User: This antibody Fv covers a loop and the neighbouring strands of a bacterial TIGR02450 family Trp-rich protein.

Target: MAKKKQKFPYLVGSKWTAQQKVDGWRHFVVVNRKNEGKWLFAEMVAACDPNVRFWLNAKLLKDRSQWQAGWQSLKDLAELNELATGEY

Starting design: VH: EVQLVQSGAEVKKPGESLKISCKGSGYNFADYDIGWVRQMPGKGLEWMGIIFPVVSLTRYSPSFQGQVTISADKSITTAYLQWSSLKASDTAMYYCARLDMNTHESYWGQGTLVTVSS VL: DIVMTQTPLSSPVTLGQPASISCRSSQSLYENSELNDLSWLQQRPGQPPRLLIYDASDRFSGVPDRFSGSGAGTDFTLKISRVEAEDVGVYYCMQAKDLPATFGGGTKVEIK

Co-folded model of the target and the binder:
């Protein structure tokens, strides 16, 4: 049975899990975007604490060692990391 | 099953206020975003704005910024679209849509007809 | 804002014959090299819009396989292989890659 490829989310409104906690949280939502020069930035806001927010170069969301698409439990995150399928 | 049930049709006069609702069920309301769409009589679809309920943040289309208020109450799984002072040009059908920005799928409410006339 | 341009505005077709609808975006809908962010919606007379196709070519659950989407970048097509009476309505393309979301102007499909 062929495995389904994981779709890359739209940027604004997309939900992400940090592989390592960022300011104490793992679950984030992108609420804004901006271009600065050739780079695209995403504004990340923690799902459970709206005071935790920062701008991130959107290219880093493609780095699965730092970010996984979706709000994942620690169990699901470990399973996805074991199944690693390459780039998003 | 995912459902969005909107409040019933409204007949109003210019200058009156109005708040219409979109109640979501069959899913975890805070995990998804709600957009609002206007369709004027005989016309196409127009995006009005979107709310991200988990962080209580709202983004408006420039044409609608300052013209309406979008809000949500997570405790009753309901999003709202609100006018402080209706105009006759607000006569339209209004749809809510649940958008999943990770999977790109959407679900639509049945619509609320708002008629504003003297 | 990304402008979505649909053609034709009206597509009268004979029952059982194919229909083809085009959508052109003012910017590429290619997000991060993998995905074409284009949806097709159907609005039957007197009904709300419903999702037919997302990601340019993926049929939504319950959508008959006579509906197919294709295209990439800025040019997209919705095809109905054999139009049935229930397919009468207005079809819209939509993008949400870059907020605000935007729609094409719509294409009315009707039976000759």
């Amino acid at each position: 049975m062929a495995k389904k490829k994981q779709k890359f989310p739209y940027l604004v409104g997309s939900k992400w899990t940090a592989q390592q906690k960022v300011d104490g949280w793992r679950h984030f939502v992108v609420v804004n975007r901006k271009n600065e020069g050739k780079w695209l930035f995403a504004e990340m806001v923690a799902a459970c604490d709206p005071n935790v927010r920062f701008w991130l170069n959107a290219k880093l969301l493609k780095d699965r060692s730092q970010w996984q698409a979706g709000w994942q439990s620690l169990k699901d995150l470990a399973e996805l990391n074991e199944l690693a399928t390459g780039e998003y | 099953e995912v459902q969005l049930v909107q409040s019933g049709a409204e007949v109003k006069k210019p200058g009156e206020s109005l708040k219409i609702s979109c109640k979501g069920s069959g899913y975890n309301f805070a995990d998804y975003d709600i957009g609002w769409v206007r369709q004027m009589p005989g016309k196409g679809l127009e995006w009005m704005g979107i709310i991200f309920p988990v962080v209580s943040l709202t983004r408006y289309s420039p044409s609608f910024q300052g013209q309406v208020t979008i809000s949500a109450d997570k405790s009753i799984t309901t999003a709202y679209l609100q006018w402080s002072s209706l105009k006759a040009s607000d006569t339209a059908m209004y749809y809510c849509a649940r958008l999943d920005m990770n999977t790109h799928e959407s679900y639509w409410g049945q619509g609320t007809l708002v008629t504003v006339s003297s | 804002d990304i402008v979505m341009t649909q053609t034709p505005l009206s597509s009268p077709v004979t029952l059982g014959q194919p229909a083809s609808i085009s959508c052109r975006s003012s910017q590429s809908l290619y997000e991060n090299s993998e995905l074409n962010d284009l949806s097709w919606l159907q609005q039957r007379p007197g009904q709300p819009p419903r999702l037919l196709i997302y990601d340019a070519s993926d049929r939504f659950s319950g959508v008959p396989d006579r509906f197919s989407g294709s295209g990439a970048g800025t040019d997209f097509t919705l095809k109905i292989s054999r139009v049935e009476a229930e397919d009468v309505g207005v079809y819209y393309c939509m993008q949400a890659k870059d907020l605000p979301a935007t729609f094409g102007g719509g294409t009315k499909v009707e039976i000759k």

What is that surface like?

Advisor: The loop presents K7, F8, P9 and Y10. The strands add charged K15 and R33 and nonpolar V29, V31 and V45. Binder residues carry HC for heavy chain or LC for light chain, numbered sequentially along each; unprefixed residues are the target's. Every structure and binding outcome here is computed, and none is measured. Each design is compared with the template, the best one so far.

User: Does LC D37V do anything to binding?

Advisor: Yes, it greatly strengthens predicted binding and becomes the template. In CDR-L1, aspartate lies against Y10 and hydrogen-bonds to it; valine keeps only the packing. The ring probably suits a nonpolar neighbour better than a charge that must shed water.

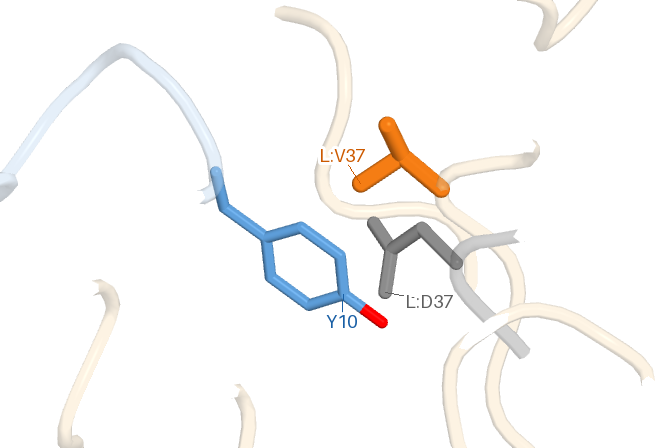
LC D37V beside Y10, with the old side chain gray, the new one orange and target residues blue. Only one of the repeated predictions is pictured each time, with dashes for its possible hydrogen bonds; the text counts only contacts that most of the models share.

User: What happens if we go with LC D55L?

Advisor: Predicted binding gets much weaker. This CDR-L2 aspartate forms a salt bridge with K7 and hydrogen bonds with Y10. Leucine merely rests against K7, apparently a poor substitute for pairing with its charge.

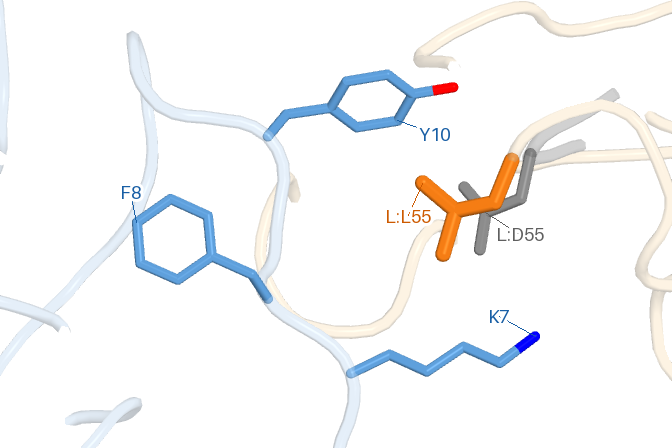
LC D55L with target K7, F8 and Y10.

User: Does HC H104G bind more tightly or more loosely?

Advisor: More loosely, by prediction. The CDR-H3 histidine lies along K7, P9 and Y10 and hydrogen-bonds to the loop's backbone. Glycine hardly reaches the loop, so the missing side chain likely explains the loss.

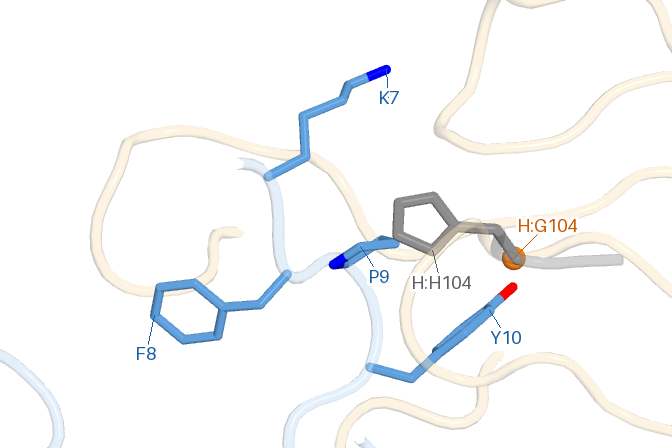
HC H104G with the target loop from K7 to Y10.

User: How would binding shift with HC V55P and LC L35F?

Advisor: It is expected to weaken. In CDR-H2, proline retains the valine's contacts with V29, A47 and P50 but loses V45. In CDR-L1, phenylalanine meets F8 and Y10 as leucine does. Either swap could be responsible.

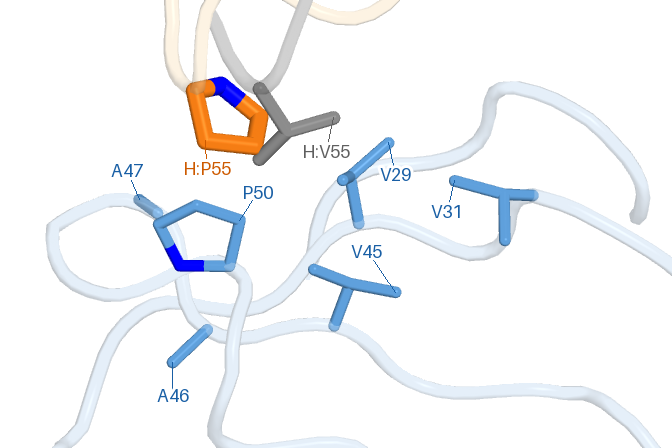
HC V55P among target V29, V45, A47 and P50.

User: Which binds more tightly, LC A96I or the template?

Advisor: The predictions favor LC A96I, which is carried forward. The CDR-L3 alanine only grazes Y10, whereas isoleucine packs against it, plausibly filling spare room beside the ring.

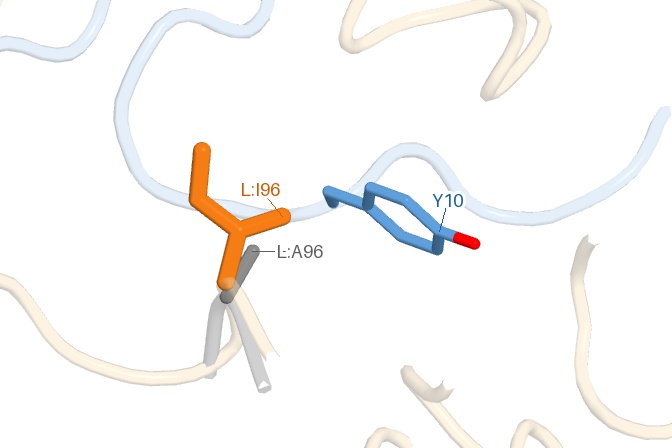
LC A96I beside target Y10.

User: Do HC F52H and HC V54L together affect binding?

Advisor: Yes, they sharply weaken it in the model. In CDR-H2, histidine keeps the phenylalanine's contact with G13 but trades V12 and V31 for V29. Leucine, like valine, meets A47 and W71. The salt bridge from HC D33 to K15 also disappears. The pair may disturb a close nonpolar fit, though their effects cannot be separated.

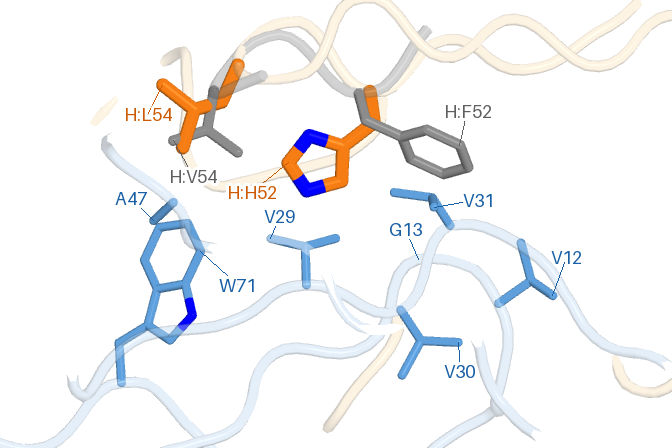
HC F52H and HC V54L with target V12, G13, V29, V31, A47 and W71.

User: What happens with HC Y32K plus HC H104Y?

Advisor: Predicted binding improves, and both swaps join the template. HC position 32, in CDR-H1, only brushes K15 before and after. At HC 104, tyrosine matches histidine, lying along K7, P9 and Y10 and bonding to the F8 backbone. These contacts don't explain the gain, and neither swap can take sole credit.

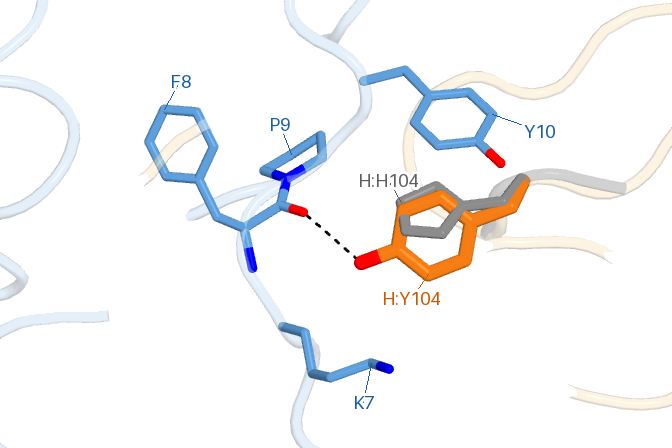
HC H104Y with target K7, F8, P9 and Y10.

User: Is LC E31S tighter or looser than the template?

Advisor: Far looser, as modelled. The CDR-L1 glutamate rests on F8 and forms a salt bridge with R33. Serine loses both, just skimming P9, and the binder shifts position. That suggests the longer, charged side chain helps hold it in place.

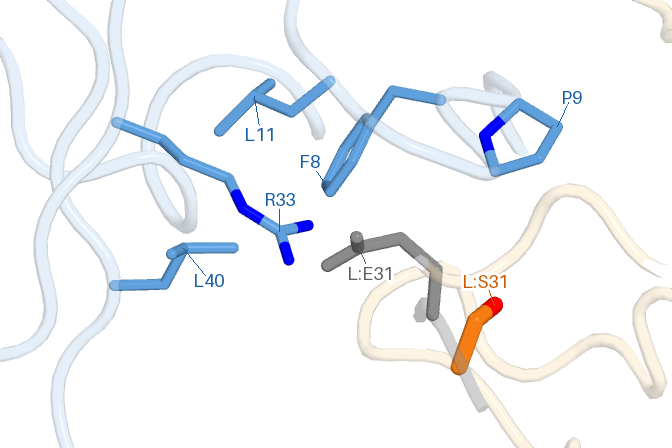
LC E31S with target F8, P9 and R33.

User: How would binding shift with HC F52D?

Advisor: It is predicted to fall steeply. Aspartate gives up the ring's packing against G13 and V31 for a salt bridge with K15, and the binder moves. A new charge pair apparently cannot replace that nonpolar fit.

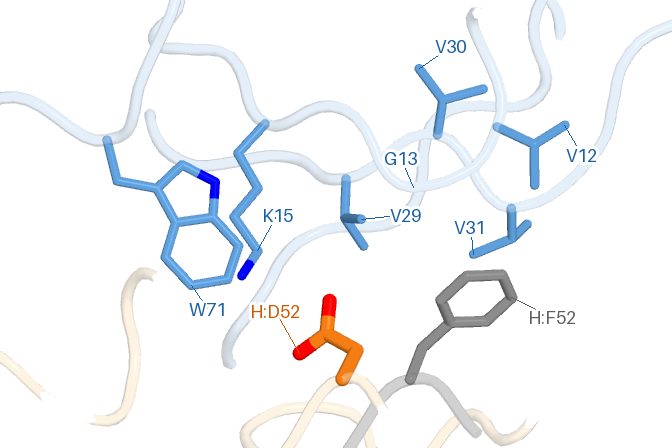
HC F52D with target G13, K15 and V31.

User: Between HC Y104G and the template, which binds more tightly?

Advisor: The template, by prediction. Glycine forfeits the tyrosine's packing along the loop and its bond to the F8 backbone. With both histidine and tyrosine outranking glycine, a ring that can hydrogen-bond seems useful here.

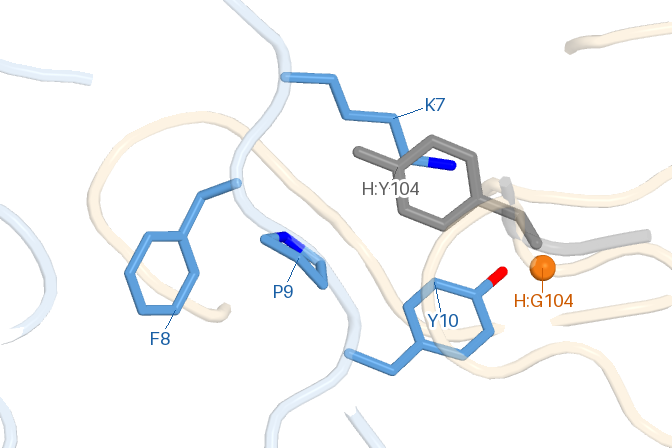
HC Y104G with the target loop from K7 to Y10.

User: Does HC V55E change binding at all?

Advisor: Yes, computed binding is much weaker. Valine nestles against V29, V45 and P50, while glutamate finds no lasting contact. This greasy patch probably offers nothing to compensate for burying a charge.

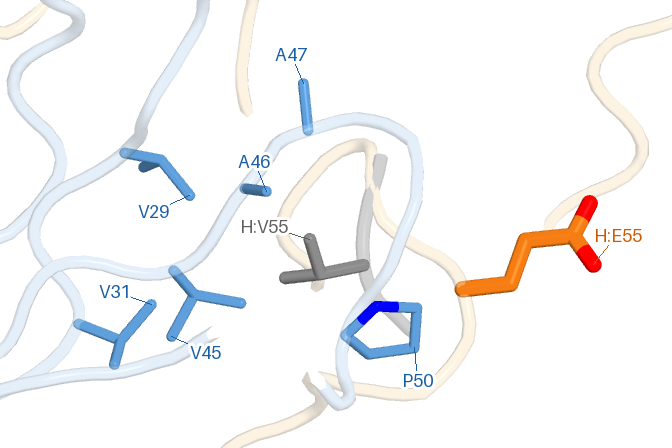
HC V55E with target V29, V45 and P50.

User: What if we go with HC R59L and LC L35A?

Advisor: Predicted binding drops sharply. The CDR-H2 arginine hydrogen-bonds to N32 and the V31 backbone, which leucine's side chain cannot do. Alanine at LC 35 also surrenders packing against Y10. Either loss, or both, may matter.

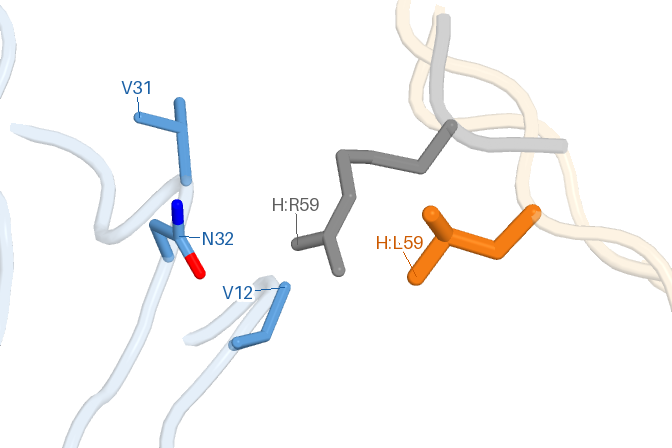
HC R59L with target V12, V31 and N32.

User: Does HC Y104E with LC D55I bind more tightly or more loosely?

Advisor: Much more loosely, in the model. Glutamate keeps none of the tyrosine's steady hold on the loop, and isoleucine exchanges the aspartate's K7 salt bridge and Y10 hydrogen bond for contact with P9. Losing two grips on one loop probably contributes.

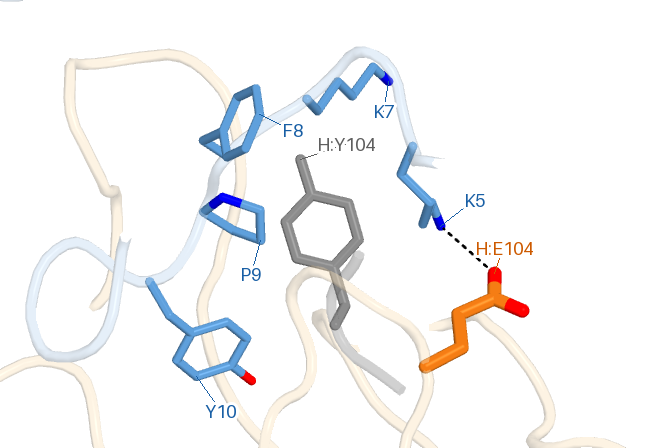
HC Y104E with target K7, F8, P9 and Y10.

User: How would binding respond to HC D33P?

Advisor: It is expected to weaken greatly. The CDR-H1 aspartate pairs with K15. Proline removes that charge and may distort the backbone, but this design cannot be placed reliably, so its contacts are unknown.

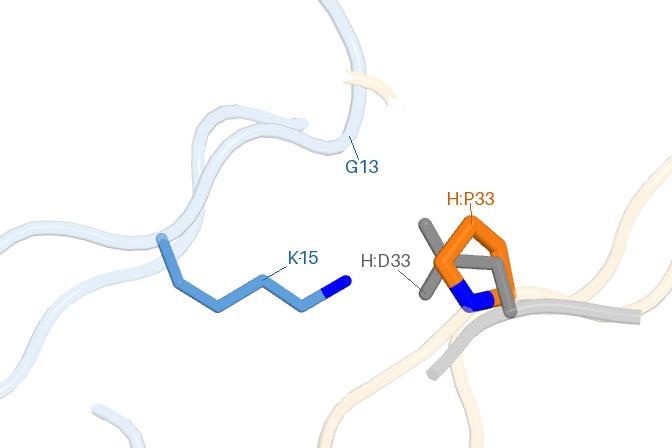
HC D33P laid onto the template's pose, with target G13 and K15.

User: Which is tighter, the template or HC N102W with LC L35Y?

Advisor: The template, by a wide predicted margin. Its CDR-H3 asparagine fits against P9, S14 and K15 and bonds to the K15 backbone, while LC L35 touches Y10. The larger rings may crowd the site, but without a dependable pose that remains a guess.

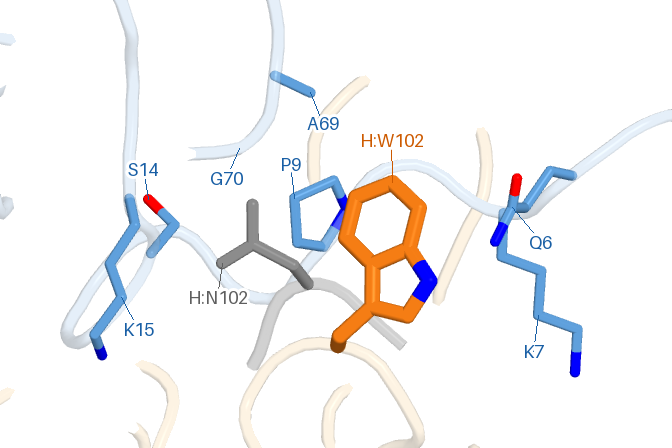
HC N102W with target P9, S14 and K15.

User: Do HC M101F and HC Y104G do anything to binding?

Advisor: Yes, they greatly weaken predicted binding. In CDR-H3, phenylalanine preserves methionine's backbone bond to Y10 and packing against Y10 and G13, but meets V12 instead of S14. Glycine again lets go of most of the loop. Since HC Y104G alone costs less, the rigid ring probably adds a penalty in this pairing.

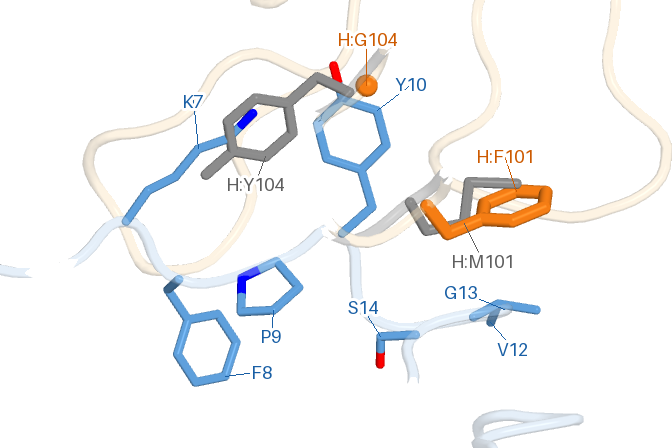
HC M101F and HC Y104G with target K7 to Y10, V12, G13 and S14.

User: What happens with LC L35F alone?

Advisor: Modelled binding gets weaker. Leucine sits against Y10, whereas phenylalanine meets F8, and LC E31 loses its own F8 contact. The ring may fit this space less well, which could also contribute to its earlier result alongside HC V55P.

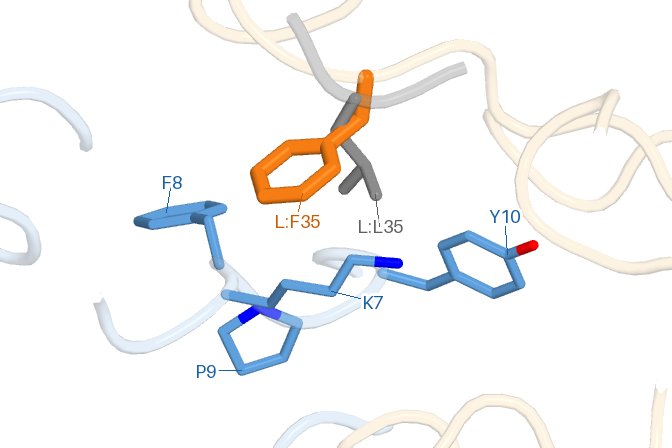
LC L35F with target F8 and Y10.

User: Which design ranks highest overall?

Advisor: The one carrying LC D37V, LC A96I, HC Y32K and HC H104Y. It is predicted to bind far better than the start, with a confidently modelled interface.

Its sequence: VH: EVQLVQSGAEVKKPGESLKISCKGSGYNFADKDIGWVRQMPGKGLEWMGIIFPVVSLTRYSPSFQGQVTISADKSITTAYLQWSSLKASDTAMYYCARLDMNTYESYWGQGTLVTVSS VL: DIVMTQTPLSSPVTLGQPASISCRSSQSLYENSELNVLSWLQQRPGQPPRLLIYDASDRFSGVPDRFSGSGAGTDFTLKISRVEAEDVGVYYCMQIKDLPATFGGGTKVEIK

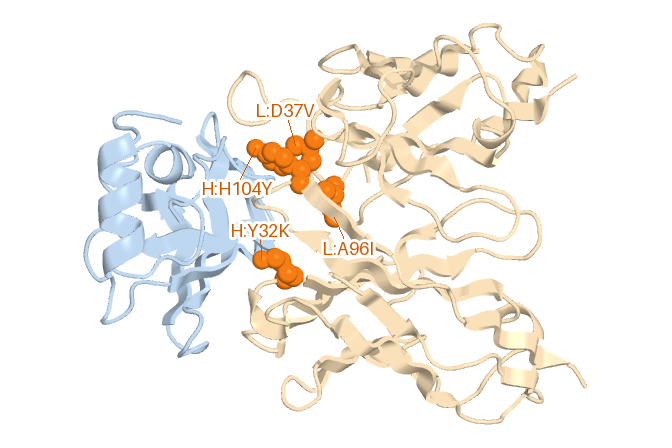
The whole complex, with the target pale blue, the binder pale orange and side chains that differ from the start as orange spheres.

User: What does this target want from a binder?

Advisor: The predictions favor aliphatic side chains around Y10: LC L35, LC V37 and LC I96, with flexible HC M101 alongside. They favor a hydrogen-bonding ring at HC 104 along the loop, aromatic HC F52 against G13 and V31, and small, nonpolar HC V55 against V29, V45 and P50.

They also favor acids facing the target's positive charges: HC D33 for K15, LC D55 for K7 and LC E31 for R33. HC R59 and HC N102 bond to the target's backbone, though the case for keeping them rests on paired swaps.

For predicted binding, avoid removing those salt bridges, putting acids on the nonpolar patches, stripping HC 104 to glycine or placing a ring at LC 35.